# Side-chain requirements of a nanobody against a stress-response A/B barrel protein

The target is a stress-response A/B barrel domain-containing protein from Hyphomicrobiales, possibly a single domain of it: MTIRHVVLFDYADVPEREIQEVIAGLNALPGKIPEILDWSLTEDLGKRAGSFRYCLIAHFEDMATMERYLAHPEHEKAVARAMPILTRLAEHDHLV

The starting binder is a nanobody (VHH): QVQLVETGGGLVQPGGSLRLSCTASGFTSTINYENWVRQAPGKGLEWLSSIANDTSIILYADSVKGRFTISRDNAKNTLYLQMNSLQPDDTAVYFCAKFALEPNFIWEMYWGQGTQVTVSS

A model of the two together, with the target as the first chain:
Amino acid sequence: MTIRHVVLFDYADVPEREIQEVIAGLNALPGKIPEILDWSLTEDLGKRAGSFRYCLIAHFEDMATMERYLAHPEHEKAVARAMPILTRLAEHDHLV
Amino acid sequence: QVQLVETGGGLVQPGGSLRLSCTASGFTSTINYENWVRQAPGKGLEWLSSIANDTSIILYADSVKGRFTISRDNAKNTLYLQMNSLQPDDTAVYFCAKFALEPNFIWEMYWGQGTQVTVSS
Repeated sequence: MTIRHVVLFDYADVPEREIQEVIAGLNALPGKIPEILDWSLTEDLGKRAGSFRYCLIAHFEDMATMERYLAHPEHEKAVARAMPILTRLAEHDHLV
Repeated sequence: QVQLVETGGGLVQPGGSLRLSCTASGFTSTINYENWVRQAPGKGLEWLSSIANDTSIILYADSVKGRFTISRDNAKNTLYLQMNSLQPDDTAVYFCAKFALEPNFIWEMYWGQGTQVTVSS
């Protein structure tokens, strides 16, 4: 069984370039962090009030592997770069 | 009622130093990340530095590494940014921002109103 890591986030009203730089940095992580088994980062359809704007789904072999990803220097850099544009974020992890 | 208040901005000559402060009140979360972010005239937001509330993680943008130092005084619930070797392109509004885990398990970003730093001769 693997861990499915789900992150939902919104961003502030900032220029599109700033958003795309953050998204590109996140999408670069699978090539830098071998613990990542699968990766998708997709934009919300924009149909429902209250929806988060982005959904990130990543898979890890187990909890220890996911914890190494979370502590990885490249992950920390990507999070720090995203921080200025984030307004809210939610996390959910489950077994698959 | 949560509040973040920046102080310490002002006019300084090139090569000078300033220490910015950010005092937080009304927060109940024990898990958070605190940040300094700036916005130069006509530019977007630029992240500068982050510190976890337990100080285990401290990060800097390459543009300020070695010149700026983030720190906390837990007793005063105050975040600091020591800025040294300031140059005209450091002119900006400087914001503190707190990314906090709320009781509903959603992380929320809170911003101060900003303090102006102007580096000019």

The site spans a helical surface of the target, including E76, V79, A80, M83 and P84, then loop residue L86 and a strand running from T87 to E91. Numbering is sequential along each chain rather than by an antibody scheme, and all mutations are in the binder. All structures and effects on binding are computed, with mutants judged on their modelled interfaces rather than by experiment.

1. The first mutant changes S to T at position 50 in CDR2, where the serine grazes target A80. Predicted binding is far weaker than for the starting design. No reliable pose emerges, but there may be too little room beside the helix for threonine's extra methyl group.

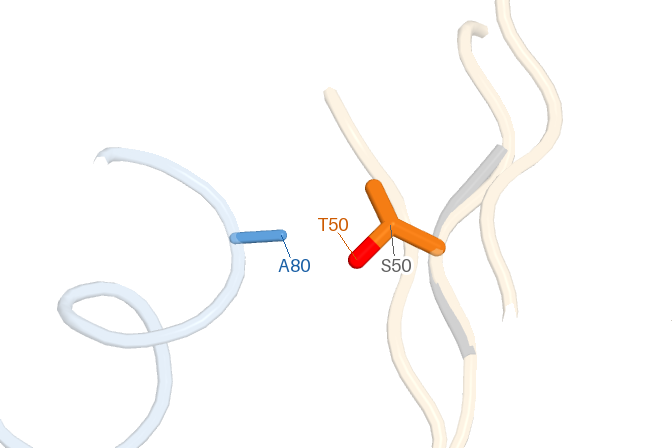
S to T at position 50, laid onto the earlier pose, with the old side chain gray, the new one orange and target A80 blue. Here and below, any dashes link polar atoms that lie close in one sampled model; the text counts only contacts that most of the models share.

2. The CDR2 alanine replaced in A to Y at position 52 has no consistent target contact. This mutant scores below the starting design. Its placement is uncertain, so contacts cannot explain the decline.

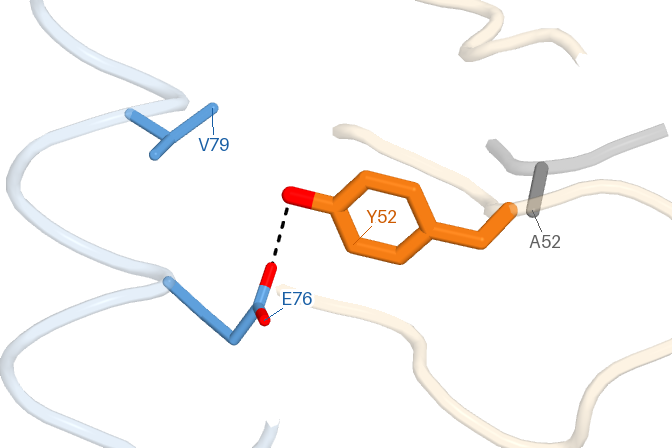
A to Y at position 52, with target E76 and V79.

3. In CDR3, W to S at position 107 replaces a residue that rests against target L89 and shares a backbone hydrogen bond with it. The modelled interface deteriorates, and the binder cannot be placed with confidence. Serine could make the same backbone bond, which suggests that the large ring helps hold this pairing in place.

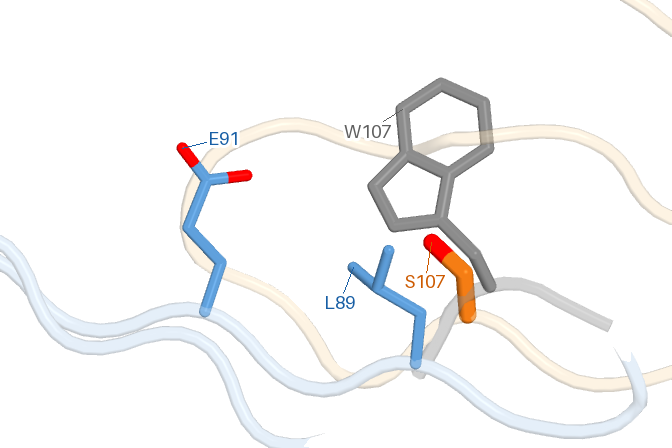
W to S at position 107, with target L89 and E91.

4. The mutation I to K at position 57 alters a CDR2 residue lying against target E76. Predicted affinity is much higher, and this mutant becomes the best design so far. The lysine forms a salt bridge with E76, and its positive charge probably suits that carboxylate better than a hydrocarbon does. Binder L45 also gains contact with target P84, and binder I106 with target F52 and R88.

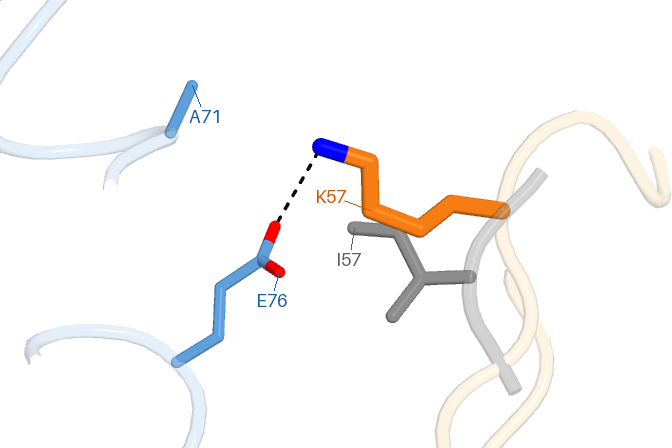
I to K at position 57, with target A71 and E76.

5. With binder K57 carried forward, N to G at position 35 removes a CDR1 side chain that lightly touches target M83. The result scores far below the best design so far. Glycine makes no lasting contact, and binder I106 loses target F52. An empty space or a looser backbone may be responsible.

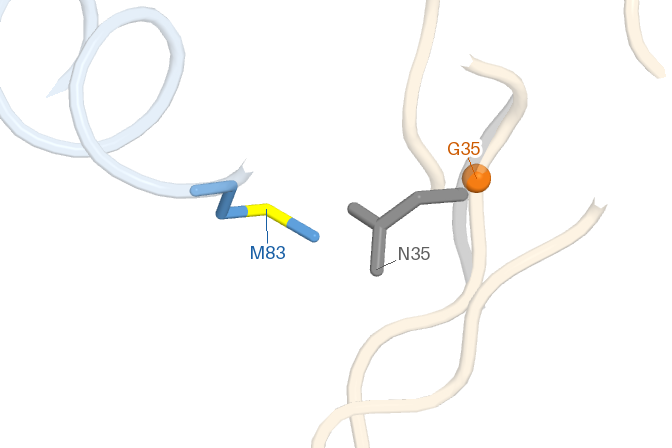
N to G at position 35, with target M83.

6. The next mutation, N to T at position 53, affects a CDR2 residue with no stable partner on the target. Predicted binding is weaker. Threonine has no partner either, leaving the loss unexplained.

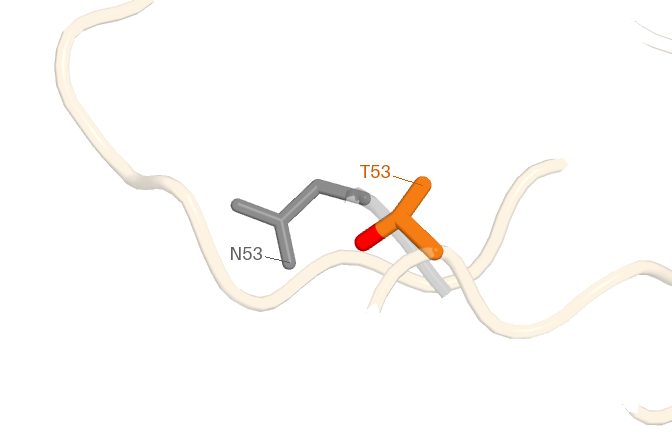
N to T at position 53, with no target residue close enough to draw.

7. The mutation K to Y at position 57 exchanges the lysine that pairs with target E76. The modelled interface deteriorates sharply. Tyrosine only brushes E76, and binder F99 loses its packing against target M83 and L86. Since both isoleucine and tyrosine trail lysine, charge seems to matter more here than bulk.

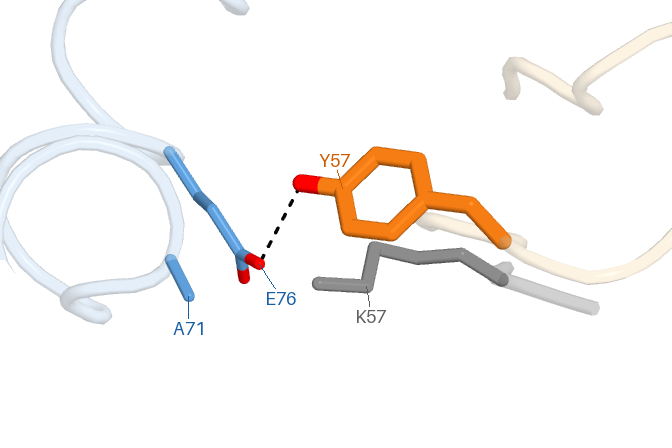
K to Y at position 57, with target A71 and E76.

8. In N to E at position 35, an acid replaces the amide at the edge of target M83. Predicted affinity is lower. Glutamate packs more fully against M83, but placing a charge beside this nonpolar side chain probably costs more than the contact returns.

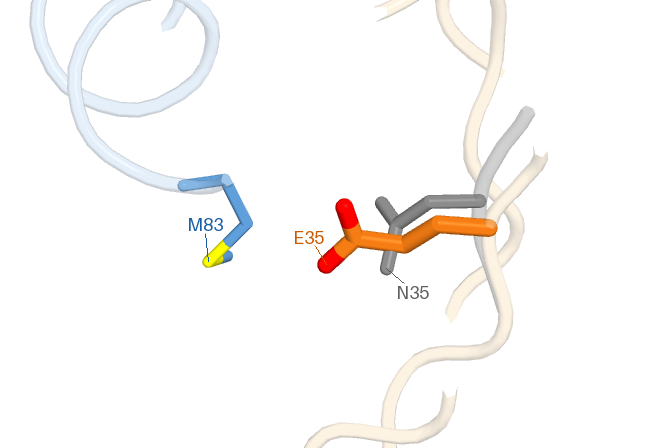
N to E at position 35, with target M83.

9. This mutant combines A to Y at position 52 with F to G at position 105 in CDR3; neither original residue contacts the target steadily. The modelled interface improves, and both mutations are carried forward. Y52 still has no steady contact, while G105 grazes target L89 and A90. Binder N35 and K57 now pack against target M83 and E76, respectively, and binder I106 leaves target R88. Glycine may let CDR3 settle differently, but neither mutation is tested alone in this background, so the credit belongs to the pair.

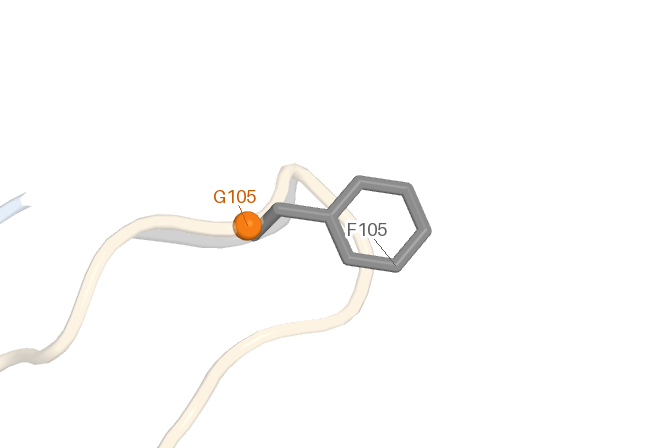
F to G at position 105, with no target residue close enough to draw.

10. On this updated design, N to T at position 53 again replaces an asparagine without a regular target contact. Predicted binding is essentially unchanged, and the mutation is not kept. Threonine likewise finds no partner, though binder F99 gains contact with target R88.

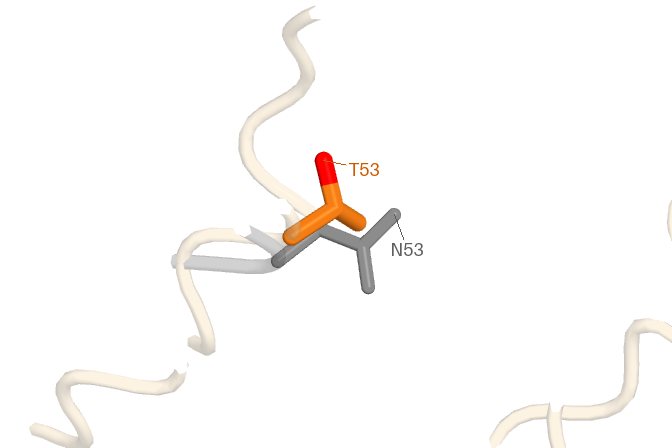
N to T at position 53, with no target residue in drawing range.

11. The mutation N to W at position 35 enlarges a residue that now sits against target M83. Predicted affinity is far lower. Tryptophan reaches target V79 as well as M83, and binder F99 and I106 meet target R88, but binder Y33 loses M83. Despite the added contacts, the ring probably crowds a space better fitted to a modest, neutral side chain.

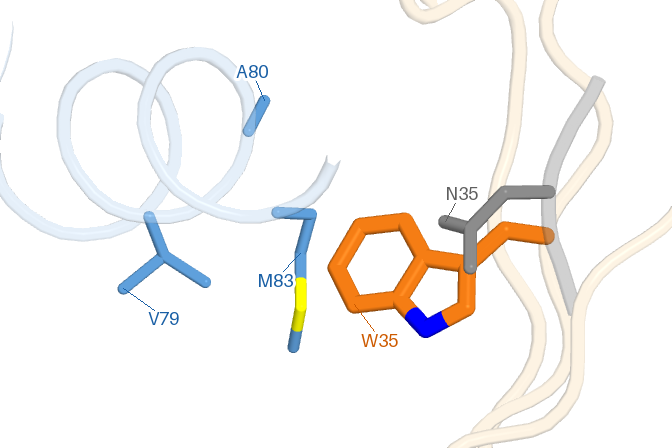
N to W at position 35, with target V79, A80 and M83.

12. Two CDR3 mutations come together, F to G at position 99 and E to N at position 108. The phenylalanine lies against target M83, L86 and L89, while the glutamate skims target T87 and R88. The pair scores far below the best design so far and yields no dependable pose. Removing the ring from a hydrophobic patch is a plausible cause, although the two effects cannot be separated.

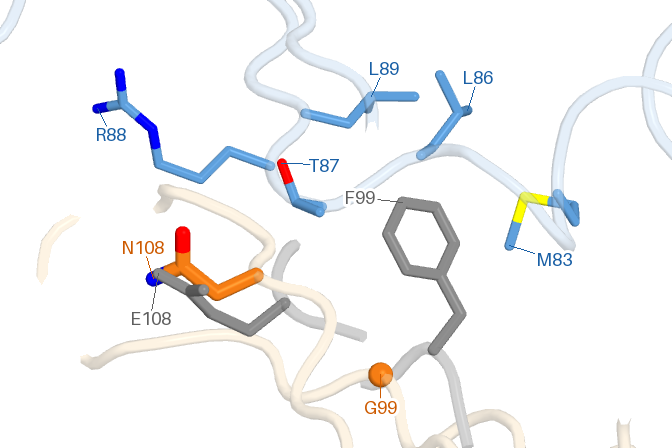
F to G at position 99 and E to N at position 108, with target M83 and L86 through L89.

13. In CDR2, K to G at position 57 accompanies L to F at position 59. Both original residues touch target E76, the lysine also through its salt bridge. Predicted binding is weaker. F59 keeps contact with E76 but G57 does not, so the lost charge pair may contribute.

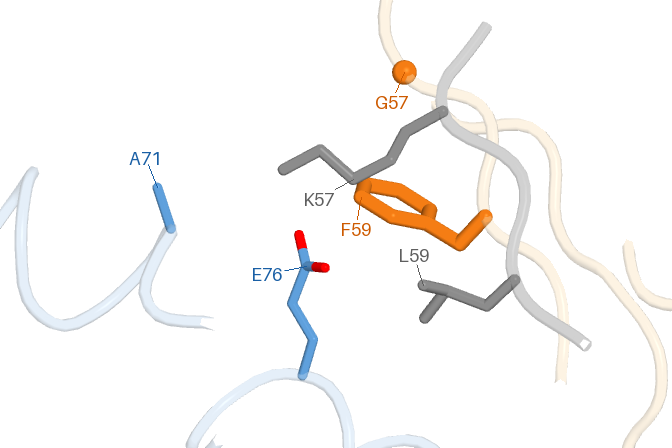
K to G at position 57 and L to F at position 59, with target A71 and E76.

14. In CDR1, Y to I at position 33 replaces a ring resting on target M83. This mutant scores above the best design so far and takes its place. Isoleucine touches the same residue, so the contacts alone do not explain the gain; a compact aliphatic group may fit the methionine better.

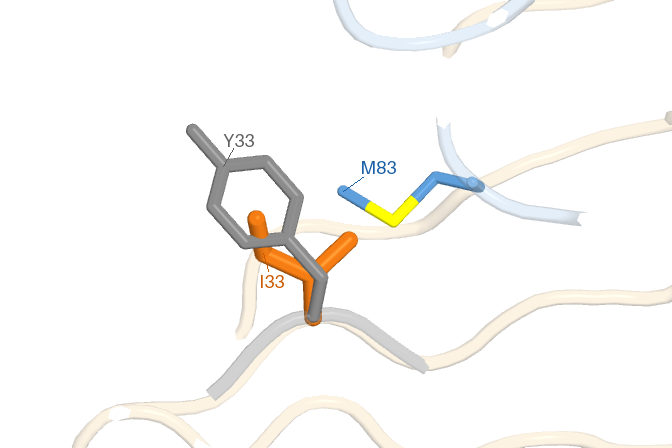
Y to I at position 33, with target M83.

15. The next mutant pairs L to K at position 59 with E to Y at position 108. The leucine packs against target E76, and the glutamate lightly contacts target T87 and R88. The modelled interface deteriorates. K59 forms a salt bridge with E76 and Y108 lies against R88, while binder W47 gains target M83 and binder I106 gains target F52 and R88. However, binder K57 loses its packing against E76, suggesting that the lysines may compete for one carboxylate, though neither mutation is isolated.

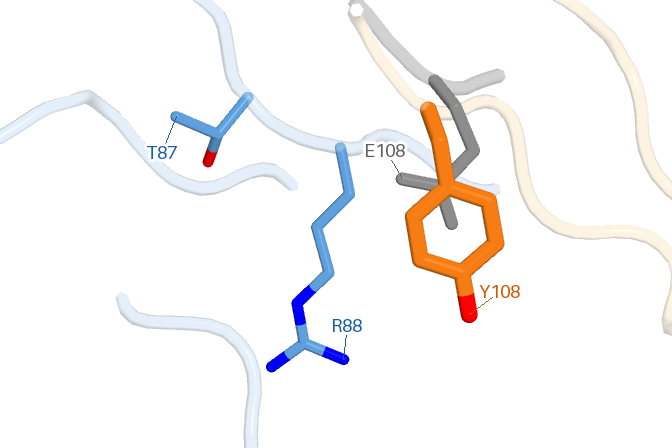
E to Y at position 108, with target T87 and R88.

16. With binder I33 in place, N to T at position 53 changes a residue that still lacks a steady target contact. Predicted affinity stays about level, and asparagine is retained. Threonine remains unengaged, and new contacts from binder W47 to target M83 and binder F99 to target R88 bring no evident benefit.

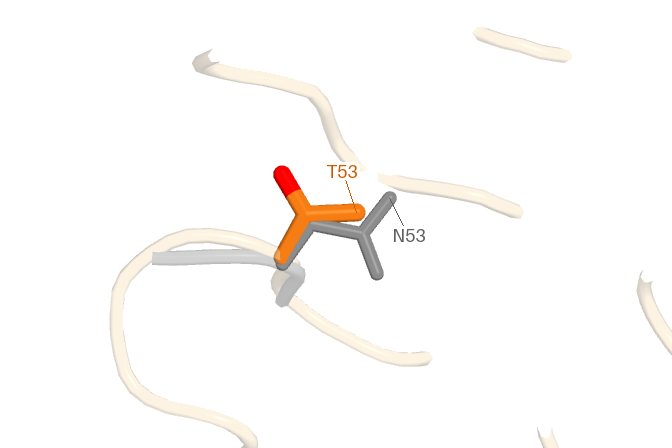
N to T at position 53, with no target residue near enough to show.

17. In CDR3, F to L at position 99 is combined with M to L at position 109. Both original residues contact target M83 and L86; F99 also reaches target L89, while M109 packs against target T87 and shares a backbone hydrogen bond with it. Predicted binding is much weaker. L99 retains only M83, whereas L109 loses M83 but keeps its other contacts, and binder I106 gains target F52. Together, the leucines probably cover the hydrophobic patch less completely.

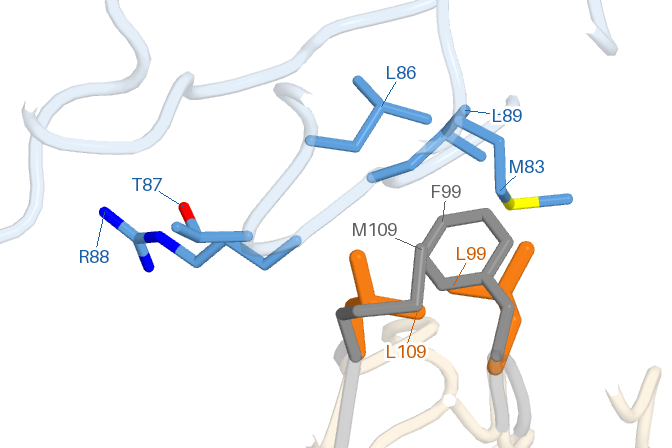
F to L at position 99 and M to L at position 109, with target M83 and L86 through L89.

The best design overall is mutant 14, which carries I33, Y52, K57 and G105, scores far above the starting design and has a confidently predicted interface: QVQLVETGGGLVQPGGSLRLSCTASGFTSTINIENWVRQAPGKGLEWLSSIYNDTSKILYADSVKGRFTISRDNAKNTLYLQMNSLQPDDTAVYFCAKFALEPNGIWEMYWGQGTQVTVSS

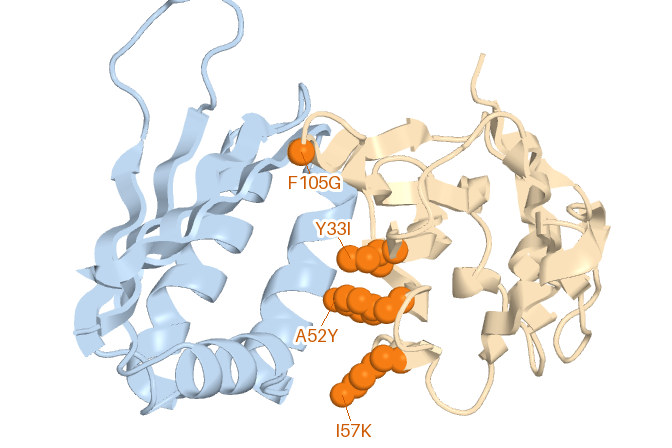
The final complex, with the target pale blue, the binder pale orange and side chains that differ from the start as orange spheres.

Against this target, the predictions favor broad hydrophobic coverage of M83, L86 and L89, supplied by an aromatic ring at binder position 99 together with a flexible methionine at 109. Beside target M83, they prefer isoleucine to tyrosine at binder position 33, and a modest, neutral asparagine at 35. Binder W107 and M109 form backbone hydrogen bonds with the target strand, and W107, preferred to serine, also hydrogen-bonds to target E91. The nonpolar framework residues V37, L45, W47 and W111 of the binder surround target P84, although no mutant tests them. Target E76 is best matched by a lysine at binder position 57, with leucine alongside at 59.

The predictions disfavor losing that positive charge, adding a branch at binder position 50, placing glycine, glutamate or tryptophan at 35, or substituting leucine at both 99 and 109. They appear to reward a good match of size and charge more than additional contacts alone.